# Reading substitutions in a minibinder against an SCP2 domain

The target is a bacterial SCP2 domain-containing protein.

Target sequence: MPSSHNSKVTIEQIIKKLPSRFQPDQAGETSAIFQFKITDKFPFYFDISNQECRIHQSEHEDPNITLTMREHTFIALMSGDIDGMSAFMKGDLKAQGNVILATSLSKLFKRKAADRKKLST

Starting binder sequence: NEIEREGEALRRRITRHANRLDAIIDALEERLDIVRRKLAAGAPGRRELIRERRILRAKLFVLYLDLALAEYALEVTKIREQIKKEQHN

Computed backbone of the complex, before any changes:
């Protein structure tokens, strides 16, 4: 029998697709650099400005928010296996930055209002 | 099928977590507004109010980041399912 292939979603695939889910109508005048330091893989950051979101696979000189973690933690978070509070409490996720910009980040990828207001009579 | 049922269960769990975060954030923002107004008005206990403001800001920072990560995870689950469907033929 031929062997089966398990398709694994890689960090590169996740990063490449996330900008397409960015909601520019939620961005307003937001301008921010969100740095991810994946210590056993590679760093990347979101550059959000002018209602656009771009991903760069490098370390920015002066990010506004920095999240630091190992690759397995990033995949677990993105898979929903662990939430950010749990990862933070365990020391698997470290975060530095501006709370005002963290508020903005949470809005930029939030589900559409129609999806949140799904209560019918 | 089982892949779709598991994905829906996962998205429901992440959504419940995000909704809990929204509620906690709302409560802490209300308290932060009260603390800010008391400081602006010169209320007694200034040192304690400043300490509470710092604590509230630190909690809110983590909560907003967790909320952003939950929303990212919801989008990632959709991306992963799309990739699996395209590979399945």
């Amino acid at each position: 029998m031929p062997s089966s292939h398990n398709s694994k979603v890689t960090i590169e695939q996740i990063i490449k697709k996330l900008p397409s889910r960015f909601q520019p109508d939620q961005a307003g005048e937001t301008s921010a650099i969100f740095q991810f330091k994946i210590t056993d893989k590679f760093p990347f950051y979101f550059d959000i400005s002018n209602q656009e979101c771009r991903i760069h696979q490098s370390e920015h000189e002066d990010p506004n928010i920095t999240l630091t973690m190992r690759e397995h933690t990033f995949i677990a978070l993105m898979s929903g296996d662990i939430d950010g509070m749990s990862a933070f409490m365990k020391g698997d996720l470290k975060a530095q930055g501006n709370v005002i910009l963290a508020t903005s980040l949470s809005k930029l990828f939030k589900r559409k209002a129609a999806d949140r207001k799904k209560l019918s009579t | 099928n089982e892949i779709e049922r598991e994905g829906e269960a996962l998205r429901r769990r992440i959504t419940r977590h995000a909704n809990r975060l929204d509620a906690i954030i709302d409560a802490l923002e209300e308290r932060l507004d009260i603390v800010r107004r008391k400081l602006a008005a010169g209320a007694p206990g200034r040192r304690e109010l400043i300490r509470e403001r710092r604590i509230l800001r630190a909690k809110l920072f983590v909560l907003y980041l967790d909320l952003a990560l939950a929303e990212y995870a919801l989008e990632v689950t959709k991306i992963r399912e799309q990739i699996k469907k395209e590979q399945h033929n």

All structures and binding effects described here come from computation, not measurement.

## 1. Ala73→Ile

Problem: Is Ala73→Ile worth making in the starting binder, our first parent?

Solution: Probably not; binding is predicted to fall sharply. Ala73, in the binder's second helix, rests against target Met78, while the mutant cannot be placed reliably on the target. Isoleucine may be too large for this spot. The parent is kept.

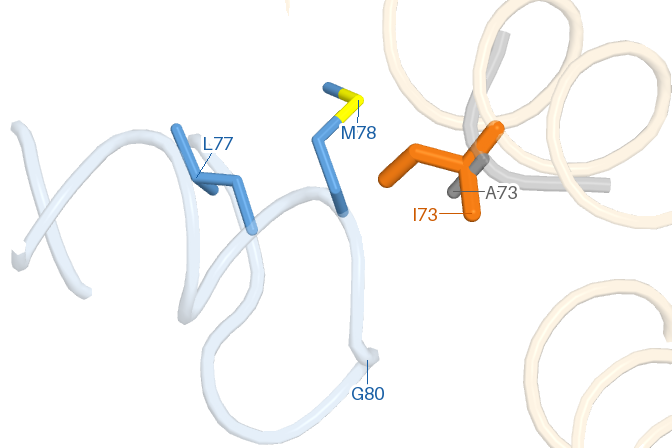
Ala73→Ile near target Leu77, Met78 and Gly80, with the old side chain gray, the new one orange and target residues blue. Throughout, dashed lines are the polar contacts of just the one model drawn; some don't hold up in repeat predictions, and the text doesn't count them.

## 2. Arg13→Ser

Problem: Would the binder bind better or worse after Arg13→Ser?

Solution: Neither; predicted binding is similar. Arg13, in the binder's first helix, only grazes target Gly80, and serine finds no lasting partner, so there seems little to lose. The parent stays.

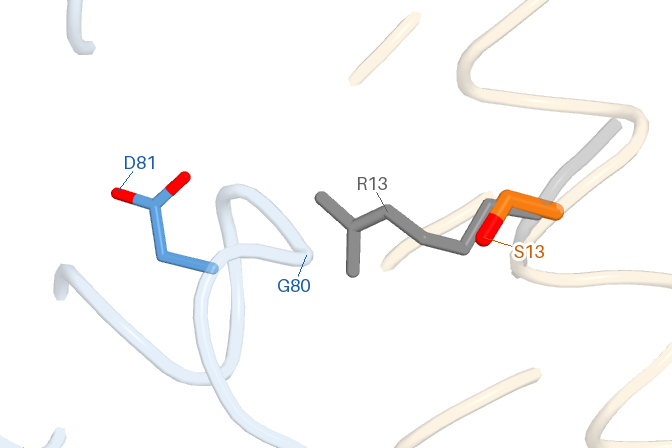
Arg13→Ser beside target Gly80 and Asp81.

## 3. Gln82→Glu

Problem: Does Gln82→Glu disrupt the binder's association with the target?

Solution: No, association is predicted to be strongly promoted. Gln82, late in the binder's second helix, has no steady contact, whereas glutamate forms a salt bridge with target Arg21. The two side chains are nearly the same size, so the added charge probably explains the gain. This mutant becomes the parent.

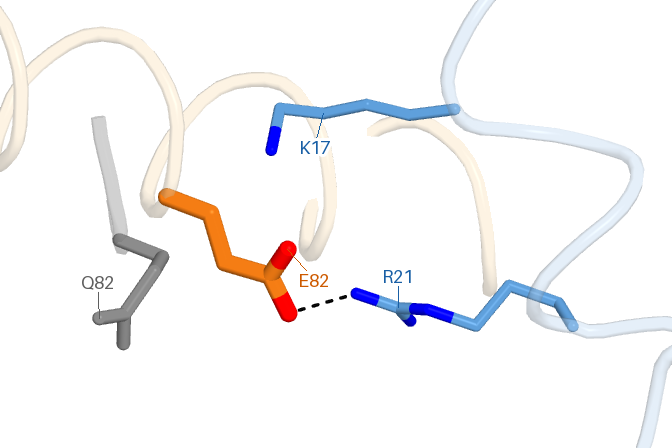
Gln82→Glu with target Lys17 and Arg21.

## 4. Glu86→Gln

Problem: Consider Glu86→Gln, near the binder's C-terminus. Is it worth it?

Solution: Probably not; a large loss of binding is predicted. Glutamate's salt bridge with target Lys17 dwindles to a faint touch, and the binder shifts. Glutamine can hydrogen-bond but cannot offset the lysine's charge, which appears to matter here. Glu86 stays.

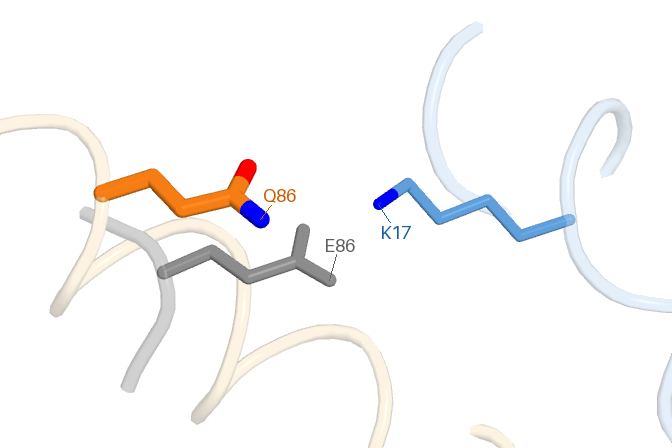
Glu86→Gln beside target Lys17.

## 5. Asp66→Asn

Problem: Would binding be better or worse after Asp66→Asn?

Solution: Much worse, by prediction. Despite lying near the like-charged target Asp83, binder Asp66 hydrogen-bonds to the backbone of target Gly84 and Met85. Asparagine removes the repulsion but holds only Gly84. A carboxylate accepts backbone hydrogen bonds well, which seems to outweigh the nearby charge. The substitution is dropped.

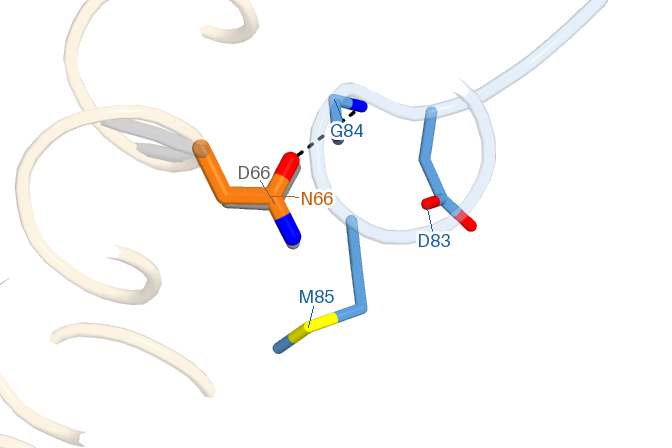
Asp66→Asn with target Asp83, Gly84 and Met85.

## 6. Phe61→Met

Problem: Does Phe61→Met disrupt association with the target?

Solution: Yes, modelled association weakens. Phe61, on the binder's second helix, lies against target Phe88, Ala95 and Val99. Methionine trades all of these for target Ile100, suggesting that a flexible chain covers this nonpolar patch less well than a flat ring. The parent stands.

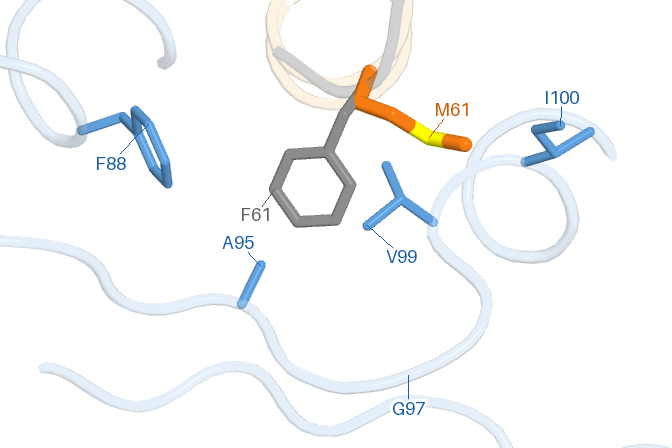
Phe61→Met among target Phe88, Ala95, Val99 and Ile100.

## 7. Tyr64→Lys and Leu67→Phe

Problem: Are Tyr64→Lys and Leu67→Phe worth making together?

Solution: Probably not; binding is predicted to fall. Lysine preserves tyrosine's packing against target Val99 and Ile100, and phenylalanine meets target Thr103 as leucine does. Elsewhere, binder Asp66 loses its hydrogen bond to target Met85, while binder Tyr72 gains one to target Ala102. These contacts do not clearly explain the decline. Neither substitution is kept.

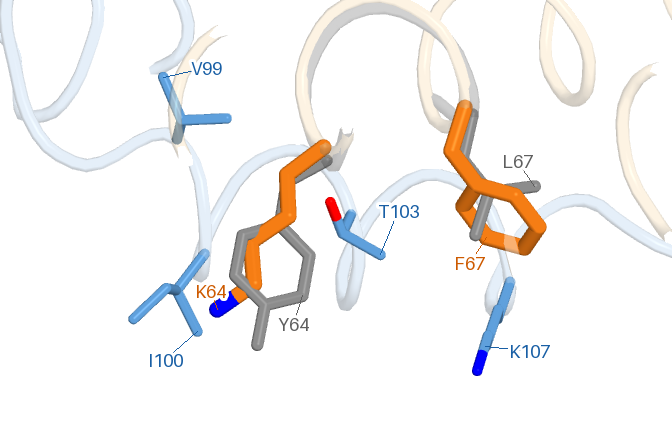
Tyr64→Lys and Leu67→Phe with target Val99, Ile100, Thr103 and Lys107.

## 8. Asp66→Leu and Leu67→Asn

Problem: Would the binder fare better or worse with Asp66→Leu and Leu67→Asn?

Solution: Far worse, the prediction says. Leucine at 66 still touches target Gly84 and Met85, but its side chain cannot hydrogen-bond to them. Asparagine at 67 leaves target Thr103 and merely brushes target Lys110, and the binder shifts. Losing the backbone bonds is a plausible cause, though either substitution could contribute. Both are discarded.

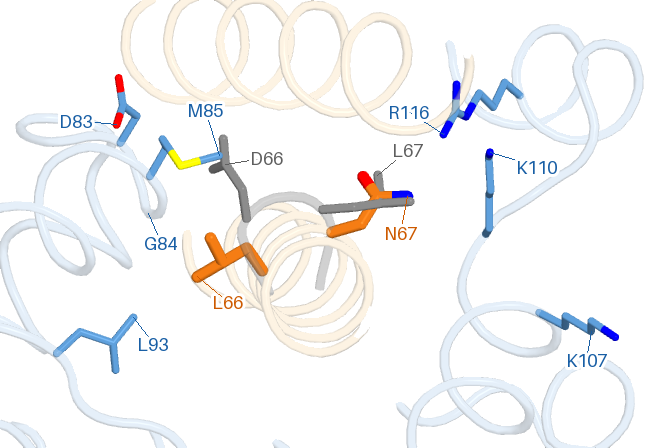
Asp66→Leu and Leu67→Asn with target Asp83, Gly84, Met85 and Lys110.

## 9. Phe61→Leu

Problem: Does Phe61→Leu disrupt the binder's association?

Solution: Yes, severe disruption is predicted. Leucine touches target Val99 and Ile100 but misses target Phe88 and Ala95, which binder Leu65 also loses. As with methionine, hydrophobicity alone seems unable to replace the ring. Phe61 remains.

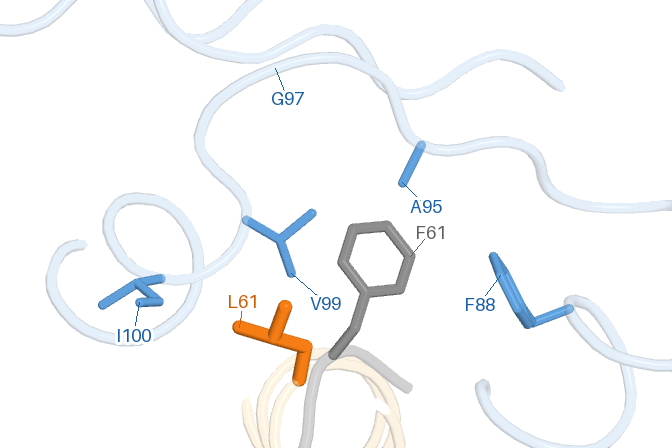
Phe61→Leu among target Phe88, Ala95, Val99 and Ile100.

## 10. Glu75→Arg

Problem: Suppose the binder takes Glu75→Arg. Is it worth it?

Solution: Probably not; binding is expected to drop steeply. Binder Glu75 forms a salt bridge with target Arg21 and leans on target Phe109. Arginine packs against both and hydrogen-bonds to their backbones, but this apparently cannot repay replacing an attractive charge with a repulsive one. The parent is unchanged.

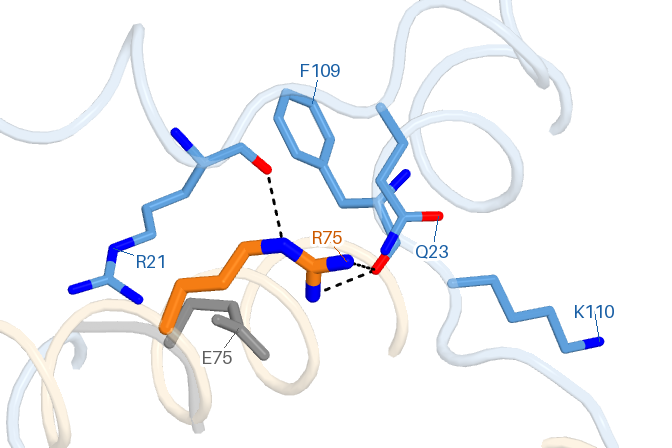
Glu75→Arg near target Arg21, Gln23, Phe109 and Lys110.

## 11. Lys78→Leu and Glu86→Trp

Problem: Would binding be better or worse after Lys78→Leu and Glu86→Trp?

Solution: Much worse, as computed. Lysine at 78 scarcely reaches target Arg21, whereas leucine settles against it and target Leu119. Tryptophan at 86, however, gives up the salt bridge to target Lys17 and finds no replacement. Mutant 4 makes that loss the likelier cause, although the leucine is not tested alone. Neither is carried forward.

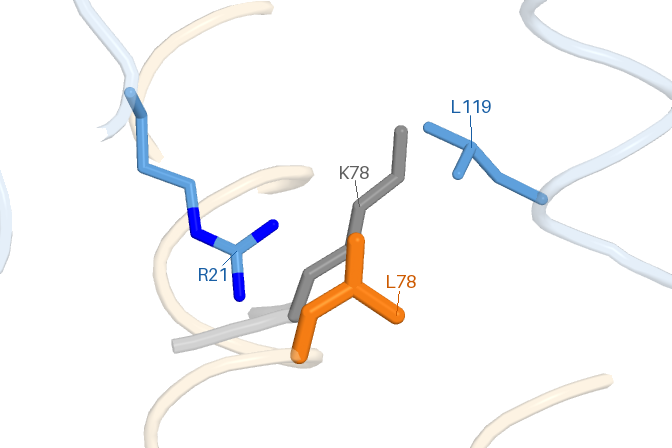
Lys78→Leu with target Arg21 and Leu119.

## 12. Tyr72→Phe

Problem: Does Tyr72→Phe disrupt association with the target?

Solution: No, predicted association improves. Binder Tyr72 sits among target Phe34, Phe46, Met78, Ser106 and Phe109, and phenylalanine keeps all but Phe46. Burying a hydroxyl without a partner is costly, so removing it plausibly suits this largely nonpolar pocket. This mutant, which also carries Glu82, is the new parent.

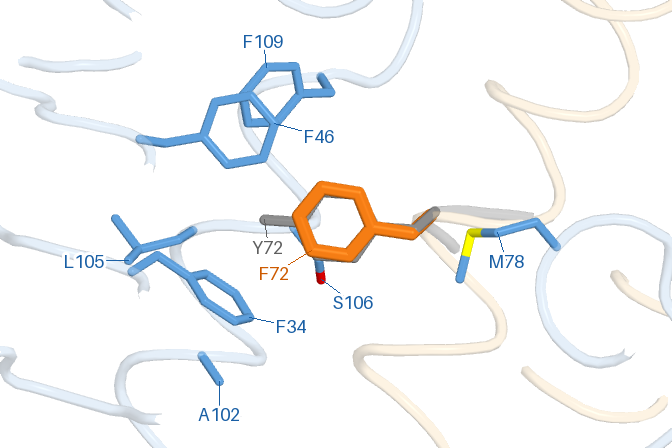
Tyr72→Phe among target Phe34, Phe46, Met78, Ser106 and Phe109.

## 13. Leu69→Asp

Problem: Is Leu69→Asp a worthwhile change to the binder?

Solution: Probably not; predicted binding falls a long way. Leucine packs against target Leu77, while aspartate instead hydrogen-bonds to the backbone of target Gly84. Binder Leu65 and Ala68 also lose some packing. The new bond probably cannot compensate for putting a charge in hydrophobic surroundings. Leu69 is retained.

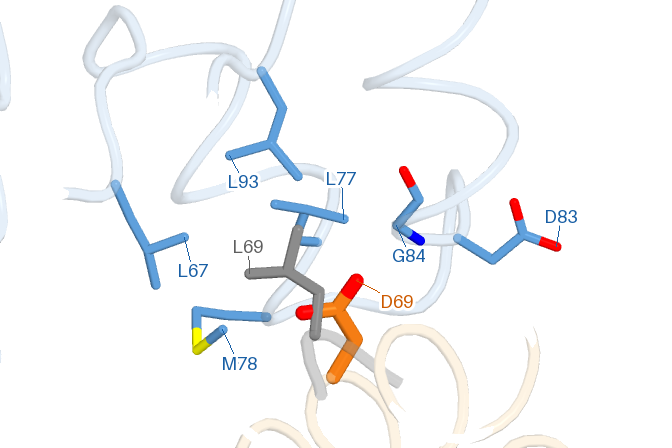
Leu69→Asp near target Leu77, Met78, Asp83 and Gly84.

## 14. Ala73→Val and Lys78→Pro

Problem: Would the binder bind better or worse after Ala73→Val and Lys78→Pro?

Solution: Better, according to the prediction. Valine keeps alanine's contact with target Met78 and, being smaller than isoleucine, apparently fits. Lysine at 78 only skims target Arg21 and Arg111, whereas proline packs against target Arg21 and Lys112. Removing a positive charge from these basic surroundings may help, although proline usually strains a helix. Neither substitution can be credited alone, and both enter the parent.

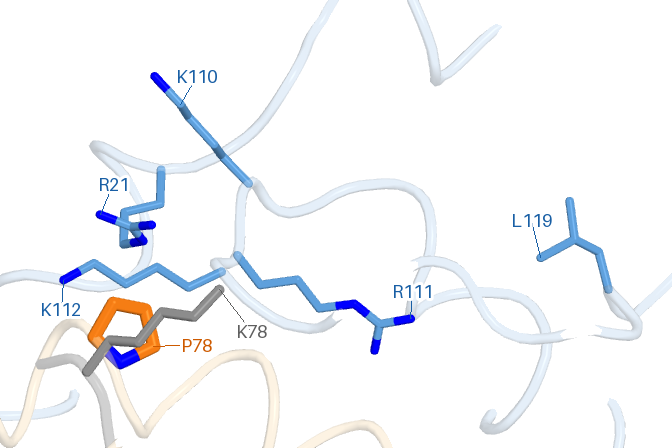
Lys78→Pro with target Arg21, Arg111 and Lys112.

## 15. Ala68→Met and Leu74→Ala

Problem: Do Ala68→Met and Leu74→Ala disrupt association?

Solution: Yes, weaker association is predicted. Methionine at 68 keeps target Ala102 but exchanges target Thr103 for target Leu67. Alanine at 74 hardly reaches target Arg111, against which leucine rests. Crowding at one site or lost packing at the other could be responsible. Both substitutions are dropped.

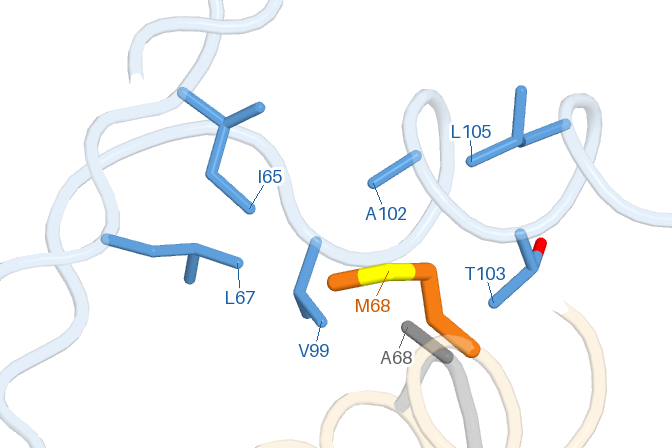
Ala68→Met near target Leu67, Ala102 and Thr103.

## 16. Phe61→Leu

Problem: With Phe72, Val73 and Pro78 now in the parent, is Phe61→Leu worth making?

Solution: Probably not; a large fall in binding is again predicted. Leucine holds target Val99 but loses target Phe88 and Ala95. The same result in two parents strengthens the inference that this patch favors an aromatic ring. Phe61 stays.

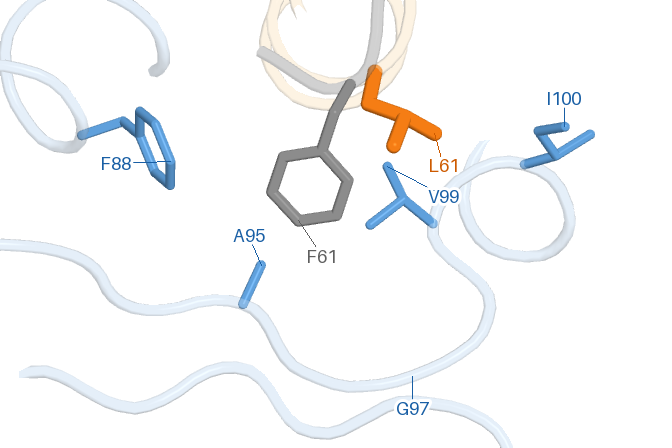
Phe61→Leu with target Phe88, Ala95 and Val99.

## 17. Glu82→Asn

Problem: Would binding be better or worse after Glu82→Asn?

Solution: Far worse, as modelled. In the current parent, Glu82 makes its salt bridge with target Lys17. Asparagine, shorter and neutral, makes no stable contact, which supports the idea that this position needs a negative charge. The parent is kept.

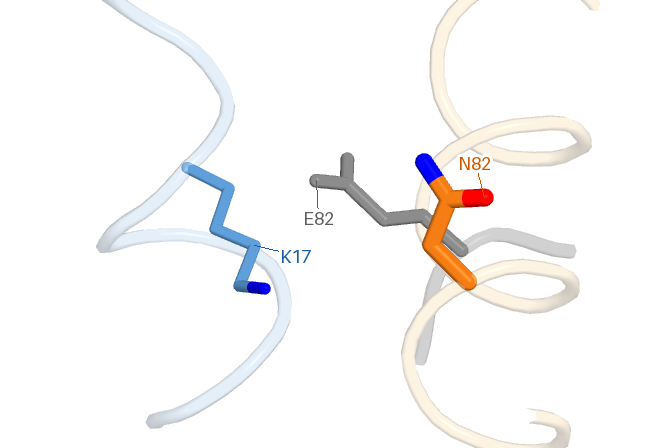
Glu82→Asn beside target Lys17.

## 18. Glu82→Trp

Problem: Does Glu82→Trp disrupt the binder's association with the target?

Solution: Yes, association is predicted to suffer greatly. Tryptophan lies against target Lys17 and Arg21, but the salt bridge disappears and the binder shifts. Added bulk seems a poor replacement for charge pairing. Glu82 remains.

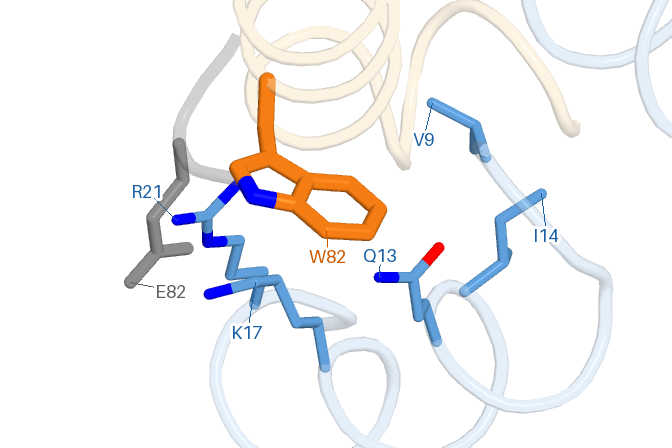
Glu82→Trp near target Gln13, Ile14, Lys17 and Arg21.

## 19. Phe72→Leu

Problem: Consider Phe72→Leu for the binder. Is it worth it?

Solution: Probably not; much weaker binding is predicted. The parent's Phe72 nestles among target Leu18, Phe36, Phe46, Phe74 and Met78. The mutant docks differently, with leucine against target Ile14, Lys17, Leu18 and Arg21. The ring probably helps hold the binder in position by filling the aromatic pocket. The substitution is not kept.

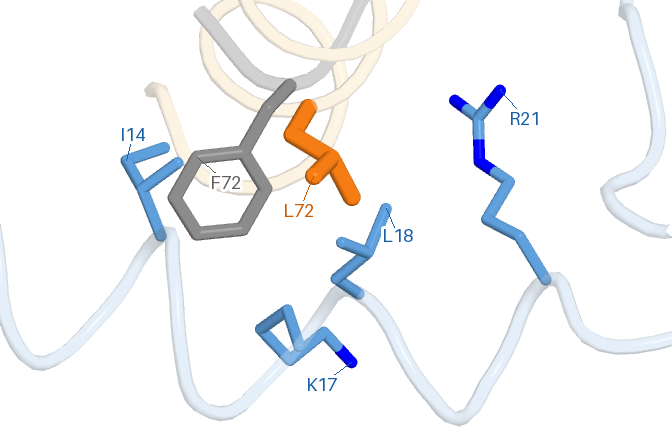
Phe72→Leu, with the parent laid onto the new pose, near target Ile14, Lys17, Leu18 and Arg21.

## The best design

Mutant 14 is the best overall. It carries Tyr72→Phe, Ala73→Val, Lys78→Pro and Gln82→Glu, and is predicted to bind far better than the starting binder, with a confidently modelled interface.

Final binder sequence: NEIEREGEALRRRITRHANRLDAIIDALEERLDIVRRKLAAGAPGRRELIRERRILRAKLFVLYLDLALAEFVLEVTPIREEIKKEQHN

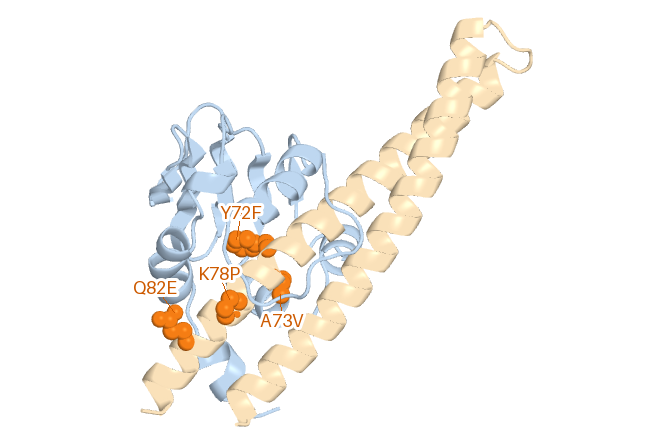
The whole final complex, with the target pale blue, the binder pale orange and side chains that differ from the start as orange spheres.

## What this target wants from a binder

The predictions favor an interface carried mainly by the binder's second helix, with phenylalanine at 61 against target Phe88, Ala95 and Val99, and another at 72 in the target's aromatic pocket. Between them, they favor leucine at 69 and aspartate at 66, which hydrogen-bonds to the backbone of target Gly84 and Met85.

Further along, they favor glutamates at binder positions 75, 82 and 86, facing the basic patch around target Lys17 and Arg21. Position 73 suits a small nonpolar residue, and the predicted benefit of valine there with proline at 78 is known only for the pair.

The predictions argue against aliphatic replacements for either ring, a hydroxyl on the ring at 72, isoleucine at 73 and aspartate at 69. They also strongly disfavor giving up the negative charge at 66, 75, 82 or 86, even when the replacement makes contacts of its own.